# Shaping a minibinder for a nematode gluconokinase

The target is gluconokinase from Heteroderinae, an enzyme that phosphorylates gluconate. The sequence used here may represent just one domain.

Target sequence: MVLPSVIIIGGVCGSGKSTIGKELAERIGYAFLDADDLHTDEAKAKMGRAESLSDAERMPWLARISEILNANTDEKFVVACSALKRKYRSALLNGKRSERDKAIVMLVVPEEILRQRTAQRRGHFANTNLIPSQLDDLELPSQNEQEESRVVIVDGTQKVDEIVEESIRKTEN

The starting design, a 75-residue minibinder: MDDDRERFREEARKELARFMAEIRERLRRNGRSYTSAQSDLFQRVLKAYMEALDNPDAFDGFKRRADEILDEVDQ

Here is the predicted structure of the unmutated complex.
């Protein structure tokens, strides 16, 4: 029973990426990274105005994440990263680490629950305004993607412990 | 010129690896895994590292920032 050394927790804003990622990391003894902290100041400002990022704007950010993961192969990470499109997921999985050494767990949550979760925060209008664009960007992993790469889907409406246990089970060899 | 940029990026990678090894050792000495507070410190160092990758003039600042953050880890 072997876990990948990198587990990426993905999903739309409000899906629980950071909460699940932190709990999983603590449980398995991995370092936790929040990929939103790795955006440039310009990208953060744009998202603060509720503007979506283009593929051209996201690809350098994904490259920064991938560089950290590949340069630190002795470390084990849980990474919260939305990873909404298939090409973003492919970029995150590609690199000098073995392909079996990384996995992506996509948290899937109905829009109504995403809106409820984000409306409870102080910055709720900005976060809520990003939900439509992120849902438009979201490419749920197809069966082919799940078979060809280490990408799995987990129901993000479960209890935290259940999501963590399912994520471990689905990413183990 | 490209050699200088790559040498600088290599030095930045080495400094990040030094920080990660040191924080892991301090966690081991205290019998602890990563906590929320230590993950926050780690992410501050990563932000400085990312800035240093984009701006060679920021490298000395990155090294100093990483050392300052390590001094905070034993809390």

The site combines helix, strand and loop. The target's Ala31, Leu33, Leu38, Ile68 and Phe77 form a hydrophobic patch, with charged residues around it that include Asp41, Lys44, Arg64, Glu67 and Glu75. The binder approaches with two helices and the loop that follows the second.

No binding measurements stand behind this account: every structure and effect is a prediction. Each step makes one or more swaps in the template, the best design so far, and is judged against it. Swaps are carried forward only when the step improves on the template.

## The hydrophobic patch and its rim

Step 1 combines M20R, S33A and F42A, and is expected to hurt. In the template, the binder's Met20 in helix 1 rests against the target's Asn72, Glu75 and Phe77, while Phe42 in helix 2 covers target Ala31. Ser33, in the connecting loop, only grazes the target. The variant has no reliably modelled position on the enzyme. Adding charge and removing a ring could both disrupt packing, but their effects cannot be separated.

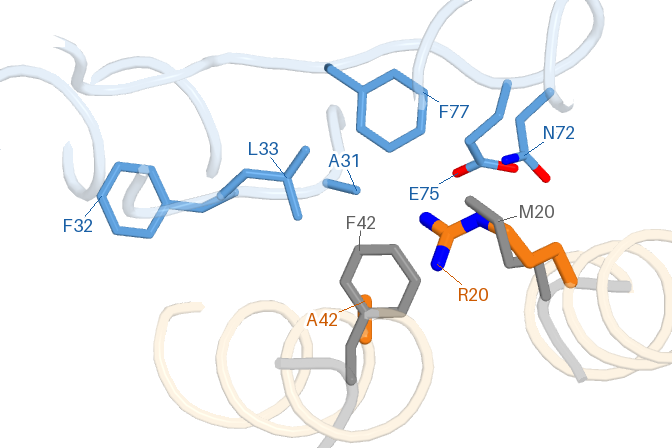
M20R and F42A near the target's Ala31, Asn72, Glu75 and Phe77, with old side chains in gray, new ones in orange and target residues in blue. Dashes in these pictures mark polar contacts in a single prediction; only those that persist from model to model count as bonds in the text.

Step 2 tries M20H alone, and it too is expected to hurt. How the binder docks becomes uncertain, so no new contacts can be read. Methionine is flexible and nonpolar, and probably fits against the target's Phe77 in a way that a rigid, polar histidine ring cannot.

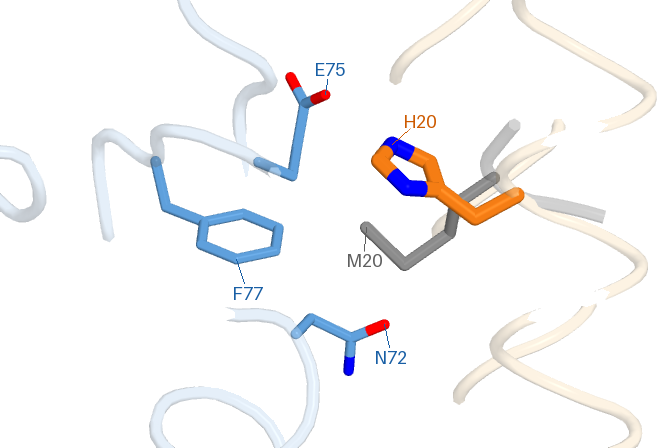
M20H beside the target's Asn72, Glu75 and Phe77.

L53K, in step 3, is expected to hurt as well. The binder's Leu53 sits in the loop after helix 2 and only brushes target Glu67. Lysine might seem a natural partner for that acid, yet no dependable complex emerges. The old contact does little to explain this, though repulsion from the target's nearby Arg64 is one possibility.

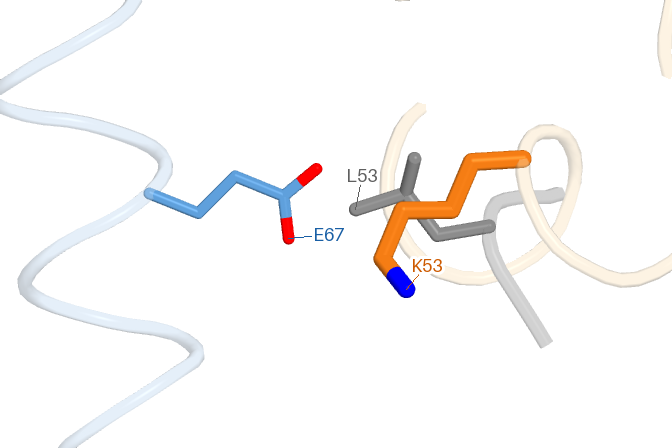
L53K near the target's Glu67.

Together, the M20N, S33I and L53I swaps of step 4 are expected to hurt. The two binder loop positions had only glancing contacts, whereas Met20 lay against target Asn72, Glu75 and Phe77. The new binding arrangement is unresolved. Short, polar asparagine is a plausible culprit, in line with the histidine result, but it is not tested alone.

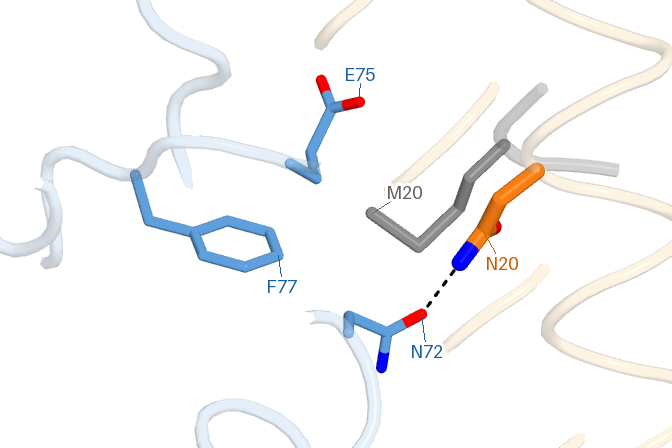
M20N with the target's Asn72, Glu75 and Phe77.

Step 5 brings in L16K, Y49L and D54L, a set expected to hurt. Before the swaps, the binder's Leu16 lightly touches target Asn72, Tyr49 leans on target Ile68, and Asp54 forms a salt bridge with target Arg64. Afterwards the binder cannot be placed with confidence. A new charge near the patch, a lost ring and a lost acid could each contribute.

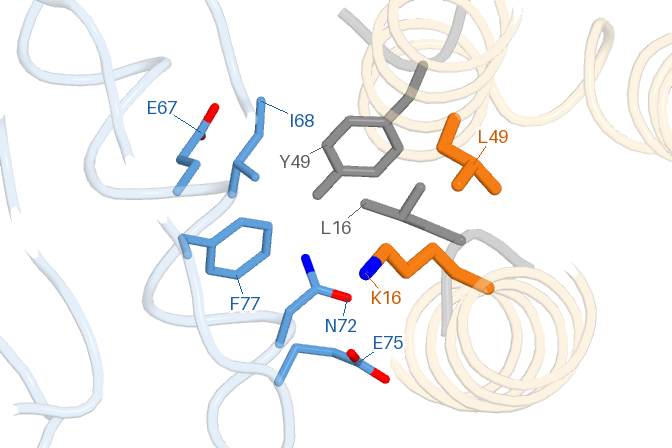
L16K and Y49L around the target's Glu67, Ile68, Asn72 and Phe77.

In step 6, M20R, R24K and D54E are expected to hurt, and again the docking is uncertain. The binder's Arg24 and Asp54 made salt bridges to target Glu75 and Arg64, respectively. Their replacements keep those charges but change reach and shape. Arginine at binder position 20 also appeared in step 1, so it is a suspect, though never an isolated one.

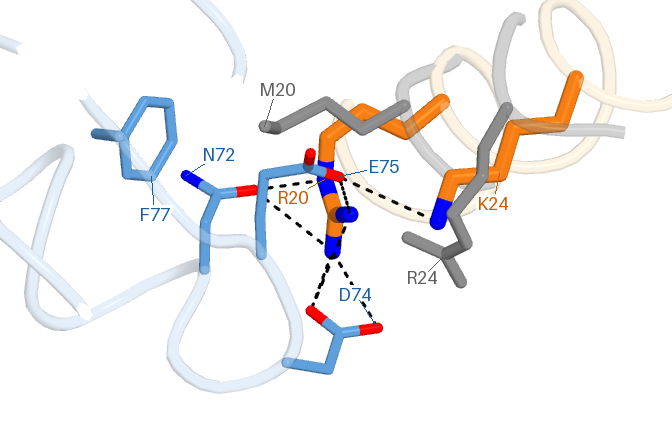
M20R and R24K facing the target's Asn72, Asp74, Glu75 and Phe77.

Step 7 applies R24D, S33H and L46Q, which are expected to hurt. Alongside the change at the barely engaged Ser33, the binder now has an acid where Arg24 paired with target Glu75, and a polar amide where Leu46 nestled against target Leu33 and Ile68. No trustworthy complex results. Charge repulsion and weaker hydrophobic packing are both reasonable explanations.

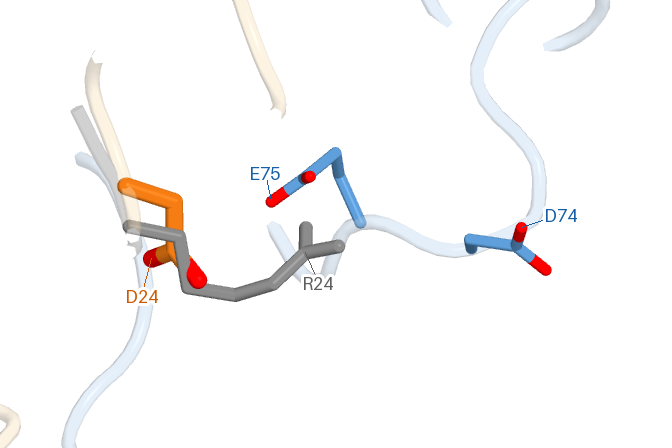
R24D near the target's Asp74 and Glu75, with the variant laid onto the earlier design's pose.

## Along the two binder helices

Step 8 introduces A17V, E25A and E51N, and is expected to help greatly. The binder's Ala17 only skimmed target Asn72, while the larger Val17 settles against target Ala71. Asn51 hydrogen-bonds to target Asp41, including its backbone, where Glu51 had no stable partner. Binder position 25 makes no lasting contact before or after.

Other contacts shift too. The binder's Thr35 meets target Gly29, Ser39 bonds to the backbone of target Phe32, and Phe42 reaches target Glu75. Meanwhile, the binder's Met20 lets go of that glutamate and Tyr34 leaves target Tyr30 and Ala31. Better packing may matter, as may removing two acids from a binder facing an acid-rich site, but no single swap can take the credit. All three enter the template.

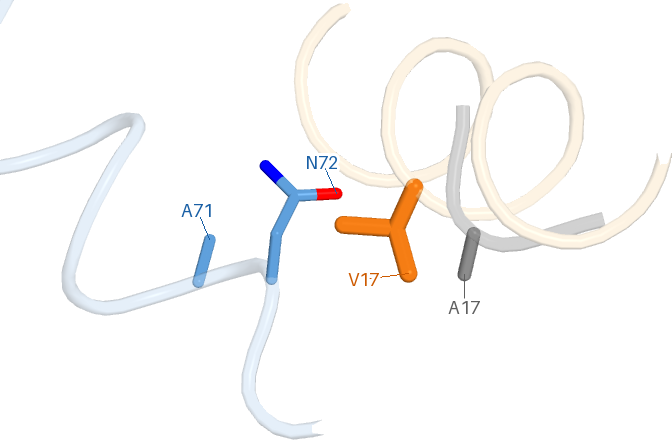
A17V beside the target's Ala71 and Asn72.

Against this new template, step 9's L16V, R24I and F42Y are expected to hurt badly. The binder's Val16 keeps the contact Leu16 now has with target Ile68. Tyr42 preserves packing on target Ala31, Glu75 and Phe77, and adds a hydrogen bond to Glu75, as does the binder's Gln38. Ile24, however, gives up arginine's salt bridges to target Asp74 and Glu75. That loss may outweigh the new bonds, although the other swaps could share the blame.

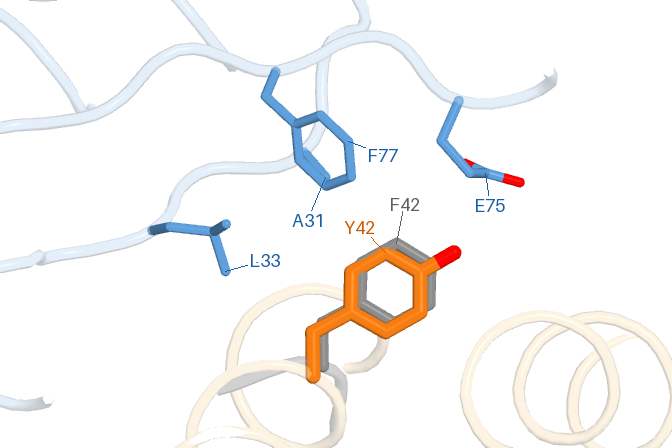
F42Y among the target's Ala31, Leu33, Glu75 and Phe77.

A21M alone makes up step 10, and is expected to hurt severely. The binder's Ala21 in helix 1 just touches target Glu75, and methionine finds no steady partner. Farther away, the binder's Gln43 moves from target Asp37 to Asp34, Lys47 leaves target Thr40, and Asn51 loses a bond to target Asp41. The longer side chain may disturb how the binder sits, but these contacts do not clearly explain so large an effect.

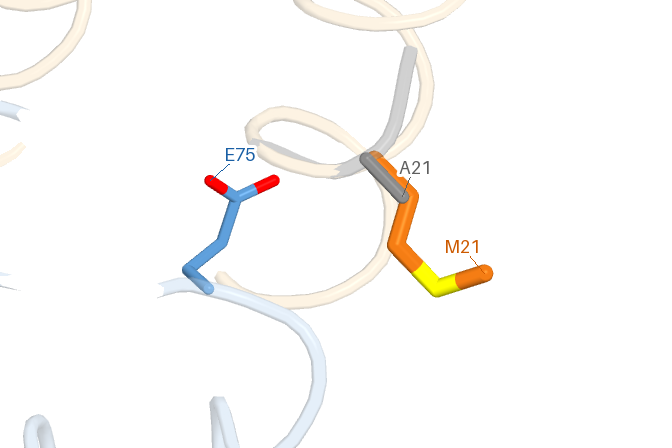
A21M near the target's Glu75.

## Helix 2 and the aspartate-rich edge

Step 11, Q43F, is also expected to hurt a great deal. The binder's Gln43 hydrogen-bonds to the backbone of target Asp34 and lies against target Asp37. With phenylalanine, the complex can no longer be modelled convincingly. The ring cannot make that bond, and its bulk is probably a poor fit for this polar edge.

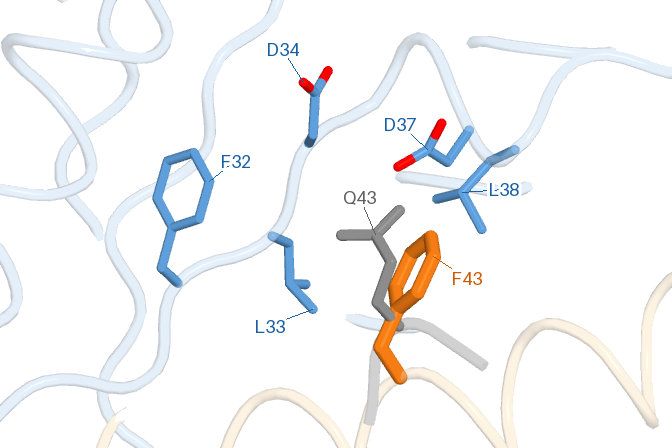
Q43F beside the target's Leu33, Asp34, Asp37 and Leu38.

K47H, in step 12, is expected to make little difference. The binder's Lys47 touches target Thr40 and forms a salt bridge with target Asp41, but also sits near the positive charge of target Lys44. Histidine keeps a hydrogen bond to that aspartate, and the binder's Leu46 picks up target Leu38. Losing an attraction and a repulsion together may roughly balance out. The template keeps lysine.

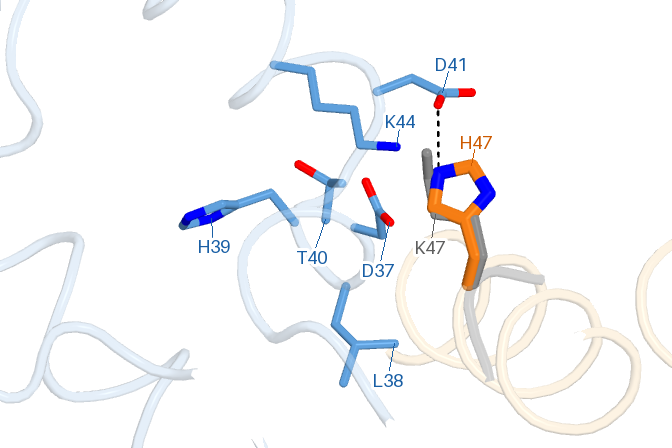
K47H near the target's Thr40, Asp41 and Lys44.

Step 13 groups Q38L, Q43A and K47Q, and is expected to neither help nor hurt. The binder's Leu38 packs against target Ala31, which Gln38 only grazed. Ala43 loses glutamine's contacts, and Gln47 makes only faint ones around target Asp41. The binder's Leu46 again reaches target Leu38. Added packing may offset the lost polar contacts. Since alanine is tolerated here, the trouble with Phe43 probably involved bulk more than a missing hydrogen bond.

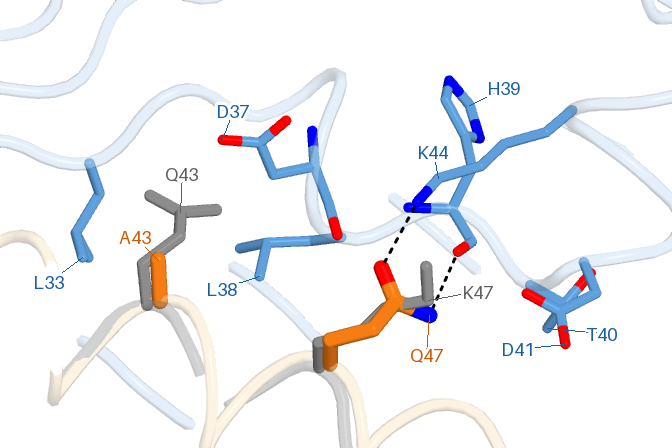
K47Q and Q43A along the target's Asp37, Leu38, Asp41 and Lys44.

With N51G in step 14, predicted binding stays about the same. Glycine gives up both of the binder's Asn51 hydrogen bonds to target Asp41. The binder's Lys47 also loses its salt bridge there, while Leu46 gains contact with target Leu38. The asparagine bonds therefore look dispensable, and are unlikely to be the main source of the gain in step 8. Asn51 stays in the template.

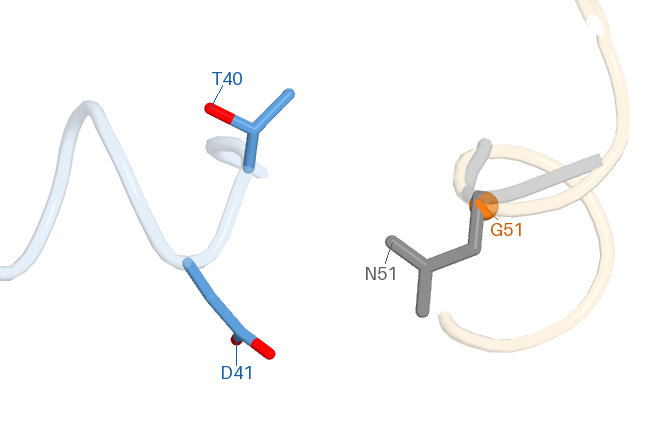
N51G next to the target's Thr40 and Asp41.

## Helix 1 and the acidic loop

Step 15 tests R24P, which is expected to hurt. The binder's Arg24 bridges to target Asp74 and Glu75 and lies along the latter, whereas proline hardly reaches it. The binder's Thr35 also leaves target Gly29. New packing by Leu46 and Met50, on the target's Leu38 and Ile68 respectively, apparently fails to compensate. The lost charge pairing is a likely cause, and proline may also strain helix 1.

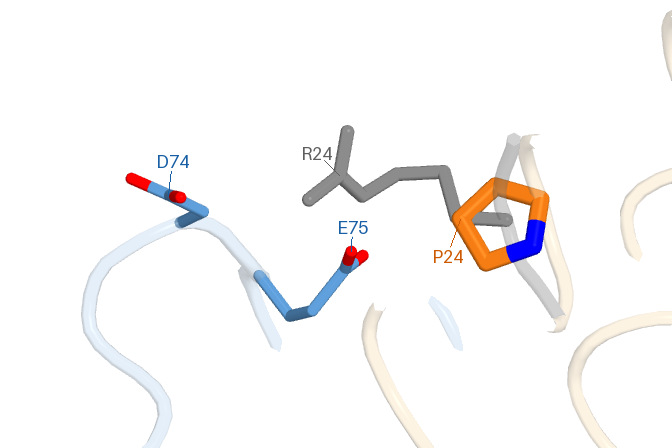
R24P opposite the target's Asp74 and Glu75.

R24F follows in step 16, and is expected to hurt heavily. The same two salt bridges are no longer possible, and the binder has no well-defined place on the target. A large nonpolar ring offers little to a pair of acids. Every replacement at binder position 24, alone or in company, has fared worse, which suggests that arginine's charge and reach both suit this loop.

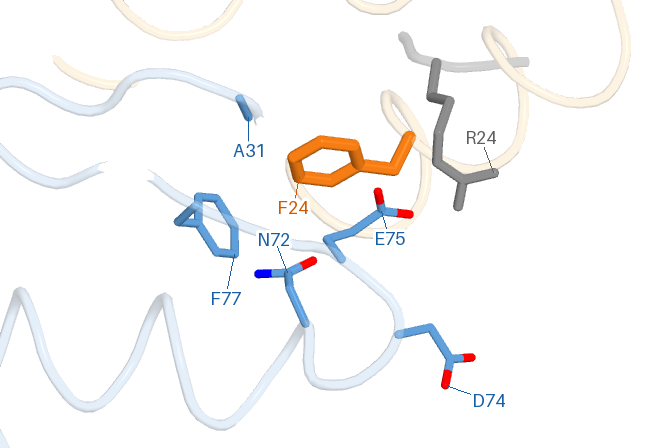
R24F with the target's Asn72, Asp74, Glu75 and Phe77.

## The loop after helix 2

In step 17, L53V is expected to help. The binder's Leu53 packs on target Arg64 in this template, and valine keeps that contact. The binder's Arg9 now also packs on target Arg64, and Arg13 on target Glu67. Its Gln43 shifts from target Asp37 to Asp34, and Lys47 loses target Thr40 and Asp41. The shorter nonpolar side chain may let helix 1 settle closer, though the local contact alone does not explain the gain. Val53 joins the template.

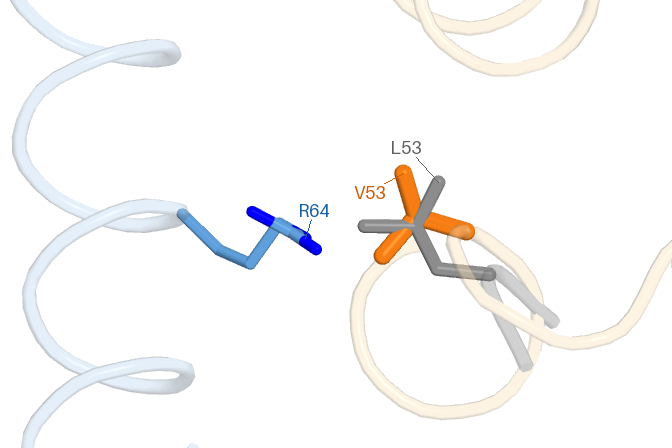
L53V against the target's Arg64.

## What the target asks of a binder

The best design carries A17V, E25A, E51N and L53V. It is predicted to bind far better than the starting design, through a confidently modelled interface.

Final sequence: MDDDRERFREEARKELVRFMAEIRARLRRNGRSYTSAQSDLFQRVLKAYMNAVDNPDAFDGFKRRADEILDEVDQ

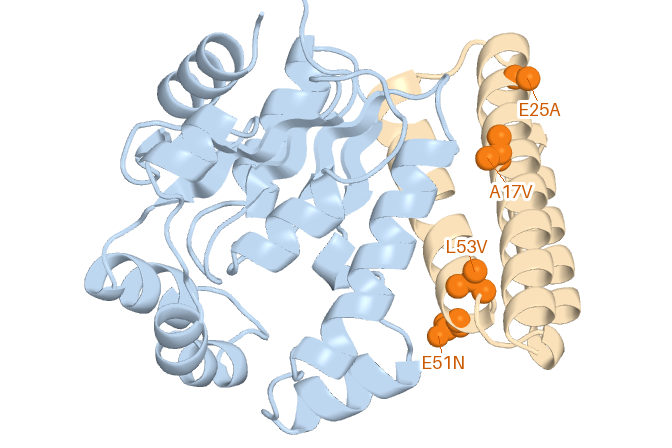
The whole final complex, with the target pale blue, the binder pale orange and side chains that differ from the start shown as orange spheres.

The predictions favor a nonpolar centre. The binder's Leu16, Met20, Phe42, Leu46, Tyr49 and Met50 cover the target's Ala31, Leu33, Leu38, Ile65, Ile68 and Phe77. Of these, only Met20 was changed alone, so the case for the others rests on contacts and combined swaps. Compact hydrophobic residues sit at the margins, with binder Val17 against target Ala71 and Val53 against target Arg64.

Around that centre, the predictions favor complementary charge, most clearly binder Arg24 facing target Glu75. The binder's Arg13 and Asp54 also keep salt bridges to target Glu67 and Arg64, though neither was tested alone. Binder positions 47 and 51, near target Asp41, appear more forgiving.

The changes to avoid, by these predictions, are polar or charged residues at binder position 20, loss of arginine at 24, a long side chain in place of Ala21, a bulky ring at 43 and lysine at 53.